Designing an antibody against a bacterial CBS domain protein

The target is a CBS domain-containing protein from bacteria, and the sequence here may be just one domain of it. The site combines a helical face, a few strands and the loops beside them, where acidic side chains lie near hydrophobic ones.

Target sequence: MQIREILTLKSDEIYSIAPTDRVESAVARMVELGVGSLVVLKAGEMVGLLTERDVVHGMVEHGCDLKDTEVSAIMVTDPVVANADDSVDYARDVMTKSHIGHLPILDGNKLLAIISFHDVARACLKEANFENSLLKRYIKHWPE

Starting antibody Fv: VH: QVQLLESGAVLARPGTSVKISCKASGFVSTNSMEHWVKQRPGQGLEWIGGNYAYYDYTMYDPKFQGRVTITADTSTSTVFMELSSLRSEDTAVYYCARSELASLRYWGQGTLVTVSS VL: DIQMTQSPSSLSASVGDRVTITCKASQDVSIGLSWYQQKPEKAPKSLIYYADELDDGVPSRFSGSGSGTDYTLTISSLQPEDFATYYCLQSYFNKYTFGGGTKVEIK

Predicted complex (target, then binder):
């Protein structure tokens, strides 16, 4: 199963913020939109990723206030990415090993989507359940 | 302001390993990547690999894959590079750097590794 | 993999000259291009990030331009301290490639 197949099962909305925006505005946007991450765009190009986890870490490093803190001060500037043609197993492995909750998906040099670990886990579970069902049917028809 | 201090010069024999370090001081964001860059005498800059301690993620240029190990100790703000099976072409200055805004903004002073037969 | 072709490999110039150095990428690197200055036996110093943004403390005679595959570093009026080797770097999401360098020498 390729990551591209996950994208057909979810909304393809990409929510963004600017690197010069205030972190408090980014947090408000996350809450309003019901999302755990925002792509950081400069002139339409992805320059980073900001997640709820990044905000929590930023509070430790810059103080719980985060007042006057810009997104660029706490954003991840070189996020781990994957291609839409990469396997879901690859996404699972890299996200679990590197503790990544959100993974930008590229098609060439173009940002196509952001997937969450929940999206990946759901896809892996769905695939495993289907394969188990097929194996159970195959075993029942197997001669003694 | 970030300052990067690398470990001292090393003289090594072919076939052995070397491990060099890069310690950061000053404010160090946990969301930036640490990089290693090679420069042979009279040659250009060559990216070796990097470590993203925030993600516990390490990547390497294919030319160095299998011989280089980059690790980090976040408690001491130190990054390490270990190069194994040393060859004469590994004689170079090795720089550590930290990226910020997709640029290598902070650089160590360089560590000379000399491999002599 | 992305190839970076930097030209010229060397040039001779006088103080006050306008100097232009180019980098050509084998594919679109967006704004993930930066420029570095290196003097002999010194570590590189960051000059330009995001193709055209000056790093802190970099003199305004330095400028970057370009998009897509073609990028340019310009020194509007060369100063004695500008004789050095210059490198471009592309940093397209976890892929880092330096140009071959341009040595700027005194004429």

Every structure and binding outcome here is a computer prediction, and none has been measured in an assay. Numbering runs sequentially along each chain, not by an antibody scheme. Antibody residues are marked heavy-chain or light-chain, and unmarked residues belong to the target. Each trial makes its swaps on the parent, the best design so far.

1. Heavy-chain Ser29, in CDR-H1, only grazes the target's Glu61. Is S29G predicted to weaken or strengthen the association? It does neither, and the parent stays. Glycine grazes Glu61 too, and light-chain Ser30 now rests against Glu45. The serine side chain seems to contribute little at this stage.

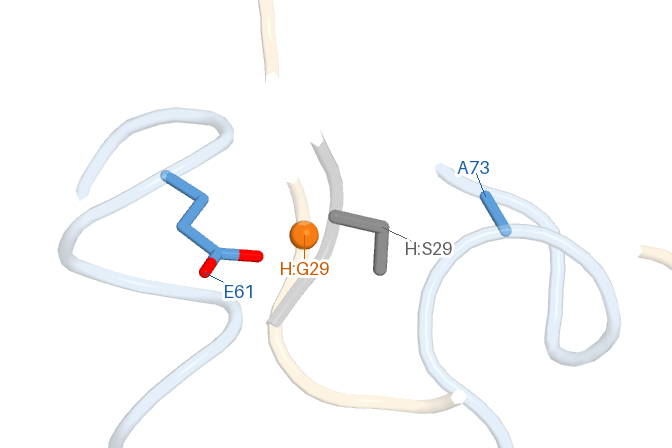
Heavy-chain S29G beside Glu61 and Ala73, with the old side chain in gray, the new one in orange and the target's residues in blue. Dashes in these pictures mark polar contacts in a single prediction; a bond that most other predictions lack is treated as absent in the text.

2. Heavy-chain Tyr55, in CDR-H2, lies against Val76 and Ile100, and its backbone hydrogen-bonds to Ser98. Does Y55F reduce the predicted hold on the target? Yes, greatly, so the swap is dropped. The variant cannot be placed on the target with confidence. Only a hydroxyl is removed, which suggests that the polar tip matters, though the parent's contacts do not show why.

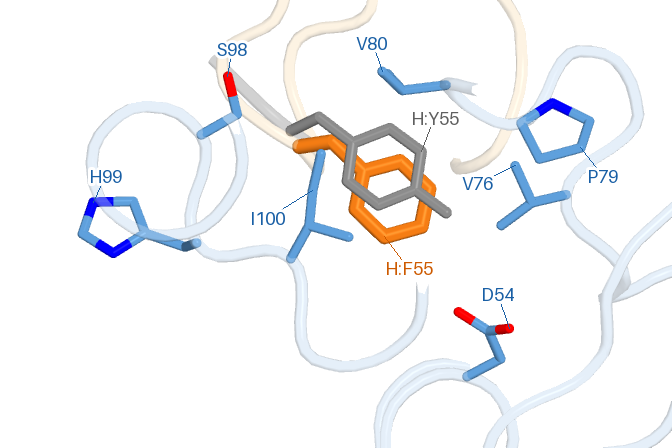
Heavy-chain Y55F laid onto the parent's pose, near Asp54, Val76, Ser98 and Ile100.

3. Heavy-chain Asn31 touches Ile74 and Val76 and hydrogen-bonds to the backbone of Met75. Light-chain Phe93 nestles among Met46, Pro79, Val81 and Leu106. Is heavy-chain N31A/light-chain F93N worse than the parent in predicted binding? Yes, far worse, and it is set aside. No reliable pose emerges. Alanine cannot make the side-chain hydrogen bond and asparagine is a poor match for a hydrophobic patch, so either swap could be responsible.

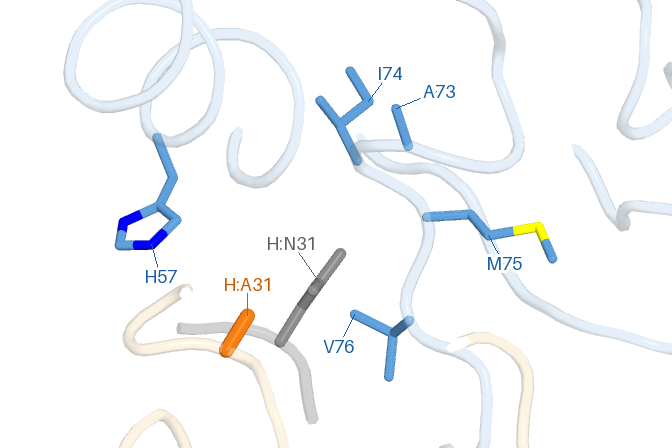
Heavy-chain N31A near Ala73, Ile74, Met75 and Val76.

4. Light-chain Ile31, in CDR-L1, sits against Lys42 and Val47 on the target's strands. What is the predicted outcome of I31K? A large reduction in binding, so the parent stays. The antibody's position becomes uncertain. Lysine probably gives up snug hydrophobic contact while bringing a positive charge close to Lys42.

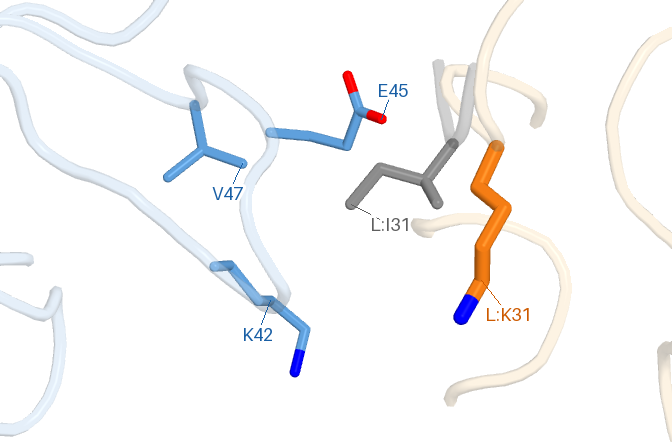
Light-chain I31K laid onto the parent's pose, beside Lys42, Glu45 and Val47.

5. The next swap is also at light-chain Ile31, the neighbor of Lys42 and Val47. Is predicted binding stronger or weaker with I31R? Much weaker, and isoleucine stays. Again there is no dependable pose. Although the acidic Glu45 is nearby, both basic replacements fare badly, suggesting that this spot prefers a compact, uncharged side chain.

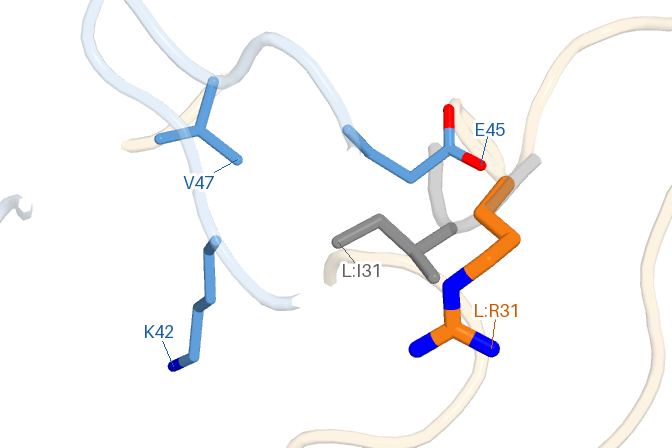
Light-chain I31R beside Lys42, Glu45 and Val47.

6. Heavy-chain Tyr54 leans on Arg53 and His57 and hydrogen-bonds to both the side chain and backbone of Asp54. Heavy-chain Tyr57 covers Val80 and Ser98. Does heavy-chain Y54R/Y57N weaken or strengthen the modelled association? It strengthens it, and the variant becomes the parent. The arginine forms salt bridges with Asp54 and Glu61 while still touching His57. The asparagine only brushes Val80 and Ser98, and heavy-chain Tyr55 gains a hydrogen bond to Asp54. Matching charge to the acidic helical face is a plausible reason, but neither swap is tested alone.

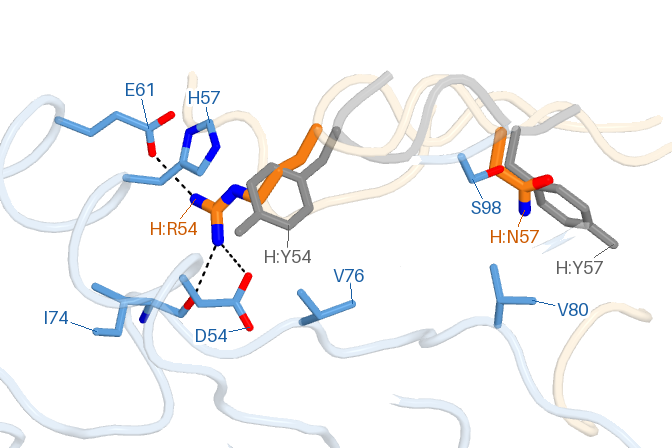
Heavy-chain Y54R/Y57N with Asp54, His57, Glu61, Val80 and Ser98.

7. Heavy-chain Tyr55 now hydrogen-bonds to Asp54 as well as touching Val76 and Ile100. Does Y55L loosen the predicted hold? Yes, severely, and the swap is discarded. The variant has no trustworthy placement. Leucine, like phenylalanine, lacks a polar tip, so hydrophobic bulk alone appears insufficient here.

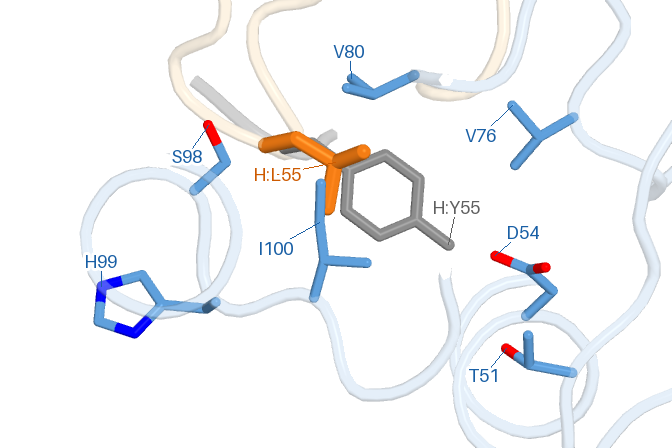
Heavy-chain Y55L laid onto the parent's pose, near Asp54, Val76, Val80 and Ile100.

8. Light-chain Phe93, in CDR-L3, contacts Met46, Pro79 and Val81. Is the F93Q variant expected to bind worse than the parent? Yes, much worse, so phenylalanine stays. No convincing pose is found. A flexible, polar amide probably cannot replace the ring against these nonpolar residues. That also fits the result with asparagine in trial 3, though it leaves the effect of heavy-chain N31A unknown.

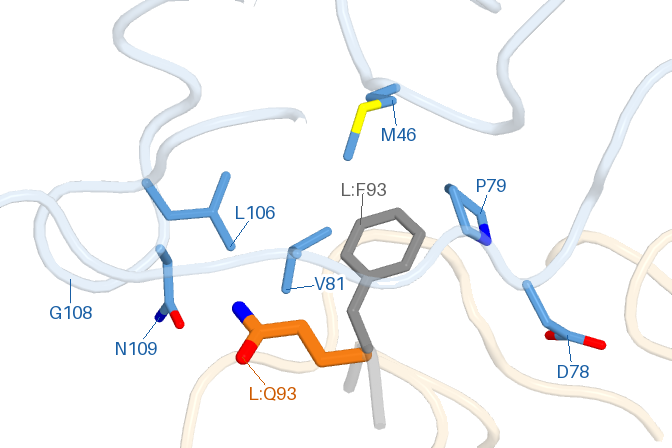
Light-chain F93Q among Met46, Pro79, Val81 and Leu106.

9. Heavy-chain Tyr55 reaches Asp54, Val76 and Ile100, while heavy-chain Asn57 skims Val80 and Ser98. What does heavy-chain Y55F/N57I do to computed binding? It reduces it sharply, and neither swap is kept. The pose is again uncertain. Y55F alone was enough to do this in the starting design, so the isoleucine offers no rescue, and its own effect cannot be read.

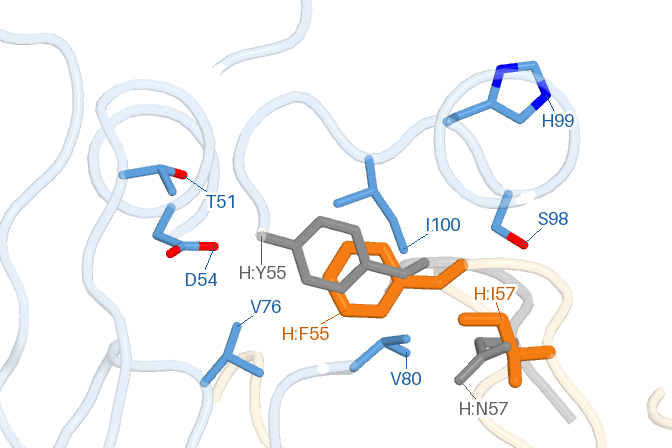
Heavy-chain Y55F/N57I near Asp54, Val76, Val80, Ser98 and Ile100.

10. Heavy-chain Tyr52 lies over Val76 and Asp78 and hydrogen-bonds to the backbone of Thr77. Light-chain Tyr92 touches Leu106 and Asn109. Which word fits the predicted binding of heavy-chain Y52N/light-chain Y92N, stronger or weaker? Stronger, and this is the new parent. The heavy-chain asparagine makes only faint contact with Val76 and Asp78, as the light-chain one does with Asn109. Heavy-chain Met33 now touches Asp78 and heavy-chain Ser99 hydrogen-bonds to it, while light-chain Asp28 stops resting on Asn109. Removing two rings may let the loops settle, but the contacts give no clear explanation and neither swap can be credited alone.

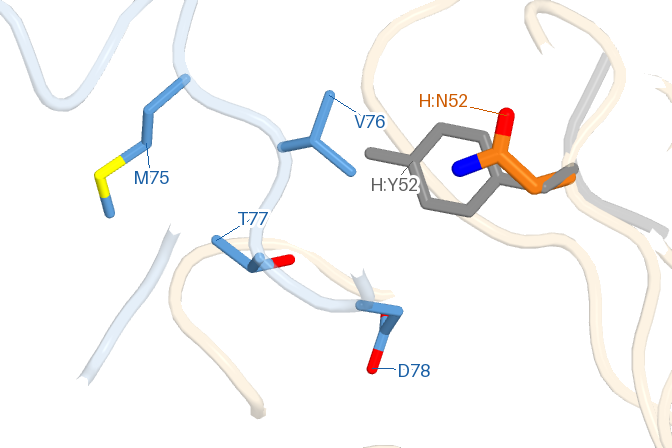
Heavy-chain Y52N beside Met75, Val76, Thr77 and Asp78.

11. Heavy-chain Asn52 just reaches Val76 and Asp78. Does N52R weaken or strengthen the computed association? It strengthens it, and the swap is carried forward. Arginine hydrogen-bonds to the backbone of Asp78 and lies along Pro79 and Val80, although heavy-chain Tyr55 loses its contact with Arg53 and its bond to Asp54. The long side chain likely helps by offering both a hydrogen-bond donor and a surface to lay against this loop.

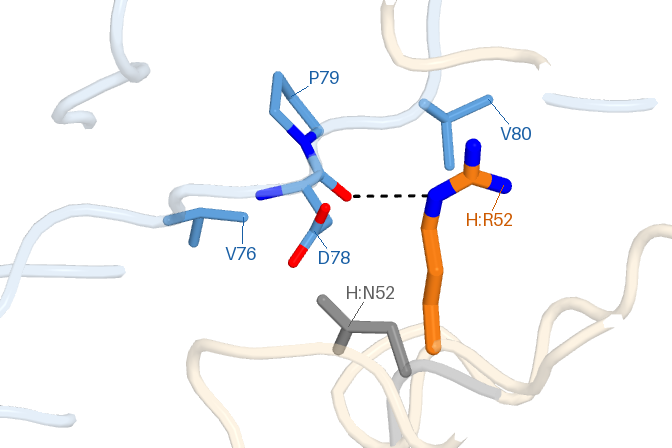
Heavy-chain N52R with Val76, Asp78, Pro79 and Val80.

12. Heavy-chain Arg54 forms salt bridges with Asp54 and Glu61 and touches His57 and Val76. Heavy-chain Tyr55 contacts Val76, Val80 and Ile100, with a backbone hydrogen bond to Ser98. Does heavy-chain R54K/Y55Q lessen the predicted hold? Yes, it does, and the parent stays. Lysine keeps only the Asp54 salt bridge. Glutamine keeps Val80 and the backbone bond but loses Val76 and Ile100. Heavy-chain Ser29 also loses a hydrogen bond to Glu61, and light-chain Ile31 leaves Lys42. Either swap could account for the decline. Unlike the nonpolar replacements for heavy-chain Tyr55, glutamine still yields a pose, which fits a preference for polarity there, although the parent differs.

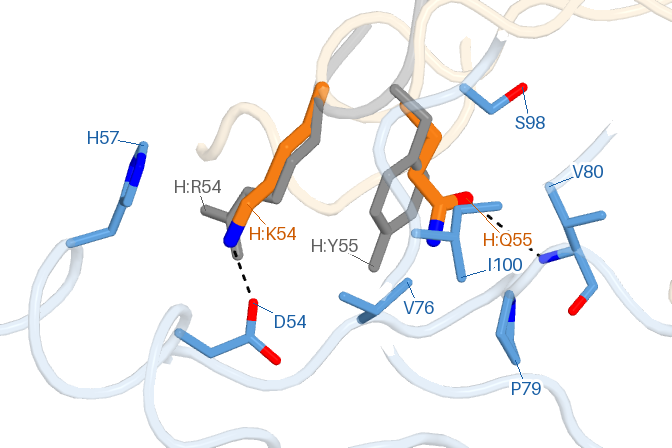
Heavy-chain R54K/Y55Q near Asp54, His57, Val76, Val80, Ser98 and Ile100.

13. Light-chain Asn94, in CDR-L3, has only glancing contact with Val81 and Asn83. Is N94R worse than the parent in modelled binding? No, it is better, and it becomes the parent. Arginine hydrogen-bonds to Asn83 and the backbone of Gly108 and rests on Leu106. Light-chain Ile31 also gains a backbone hydrogen bond to Glu45. The likely advantage is reach, since the longer side chain finds partners that asparagine misses.

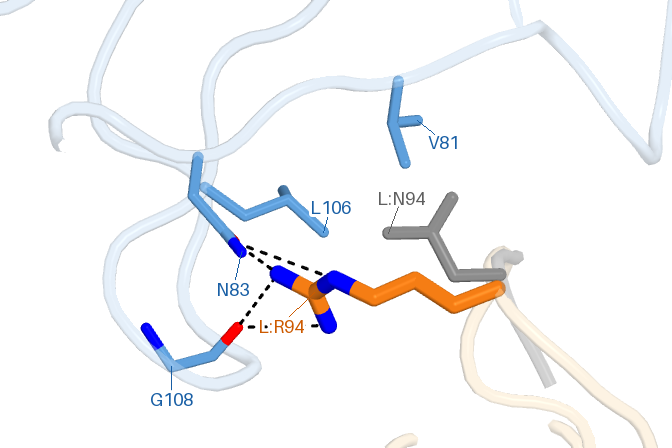
Light-chain N94R with Val81, Asn83, Leu106 and Gly108.

14. Heavy-chain Arg52 bonds to the Asp78 backbone and lies along Pro79 and Val80. Light-chain Asp28 hydrogen-bonds through its own backbone to Asn109. What is the expected outcome of heavy-chain R52M/light-chain D28H? A reduction in binding, so both are dropped. Histidine keeps the backbone bond, but methionine touches only Val76. Heavy-chain Tyr55 gains hydrogen bonds to Thr51 and Asp54, while heavy-chain Phe27 leaves Glu61 and the light chain loses some contact with Lys42 and Glu45. Losing the arginine's grip on the loop is a plausible cause, though the swaps are not separated.

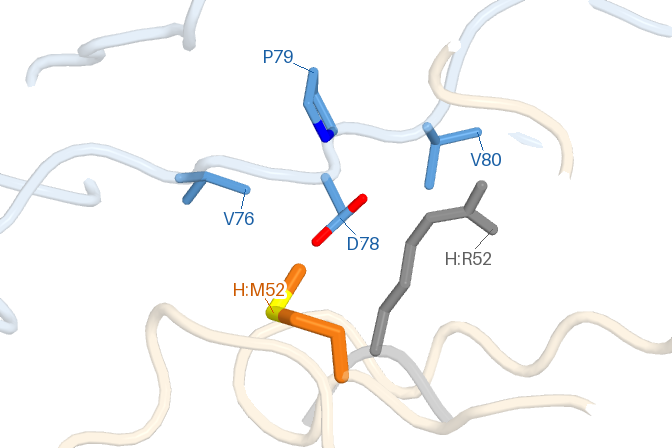
Heavy-chain R52M beside Val76, Asp78, Pro79 and Val80.

15. Heavy-chain Ser29 hydrogen-bonds to Glu61 in this parent, and heavy-chain Arg52 engages Asp78, Pro79 and Val80. Is predicted binding stronger or weaker with heavy-chain S29N/R52H? Far weaker, and the parent stays. Asparagine merely brushes Glu61 and Ala73, and histidine does the same at Val76 and Asp78. Hydrogen bonds shift elsewhere, and light-chain Arg94 loses contact with Leu106. Each swap gives up a hydrogen bond, so both may contribute.

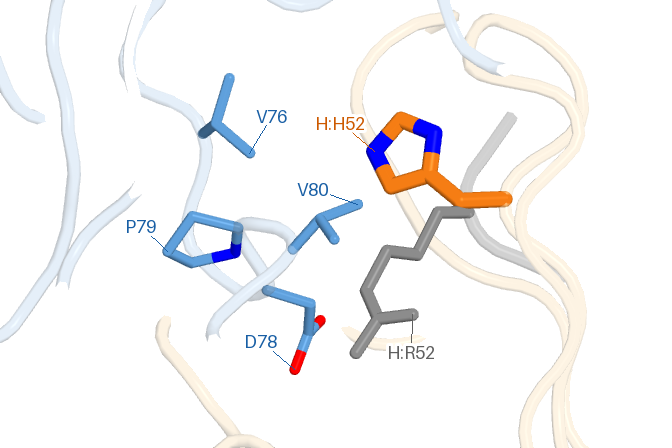
Heavy-chain R52H beside Val76, Asp78, Pro79 and Val80.

The best design overall comes from trial 13. It carries heavy-chain Y52R/Y54R/Y57N and light-chain Y92N/N94R, has a confidently modelled interface, and is predicted to bind far better than the starting antibody.

Final sequence: VH: QVQLLESGAVLARPGTSVKISCKASGFVSTNSMEHWVKQRPGQGLEWIGGNRARYDNTMYDPKFQGRVTITADTSTSTVFMELSSLRSEDTAVYYCARSELASLRYWGQGTLVTVSS VL: DIQMTQSPSSLSASVGDRVTITCKASQDVSIGLSWYQQKPEKAPKSLIYYADELDDGVPSRFSGSGSGTDYTLTISSLQPEDFATYYCLQSNFRKYTFGGGTKVEIK

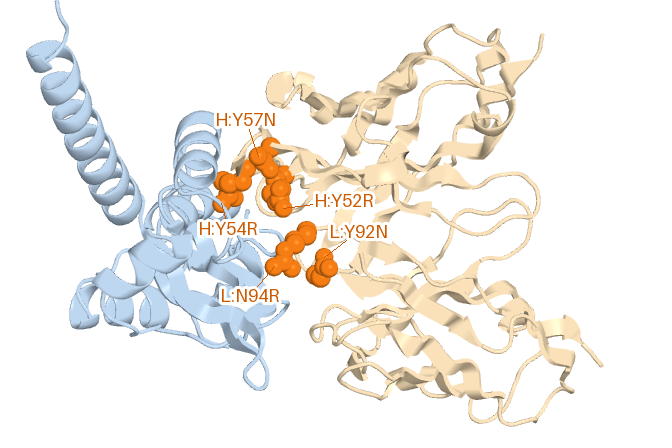
The whole final complex, with the target in pale blue, the antibody in pale orange and the side chains that differ from the start as orange spheres.

The predictions favor long, hydrogen-bonding side chains at three places. Heavy-chain Arg52 reaches the backbone of the Asp78 loop, and light-chain Arg94 reaches Asn83 and Gly108, each supported by a single swap. Heavy-chain Arg54 bridges Asp54 and Glu61, though its evidence comes only from paired swaps.

They also favor keeping three original residues: heavy-chain Tyr55, with its ring and polar tip, against Val76 and Ile100; the ring of light-chain Phe93 on Met46, Pro79 and Val81; and the compact, hydrophobic light-chain Ile31 beside Lys42 and Val47. Heavy-chain Thr30 and Asn31 and light-chain Glu53 and Tyr96 supply further polar contacts, but none is tested alone. Small amides are tolerated at heavy-chain 57 and light-chain 92.

The swaps to avoid, on these predictions, are nonpolar residues at heavy-chain 55, polar amides at light-chain 93 and positive charge at light-chain 31. Arginine seems to help where it has acidic or hydrogen-bonding partners within reach and displaces no essential hydrophobic contact.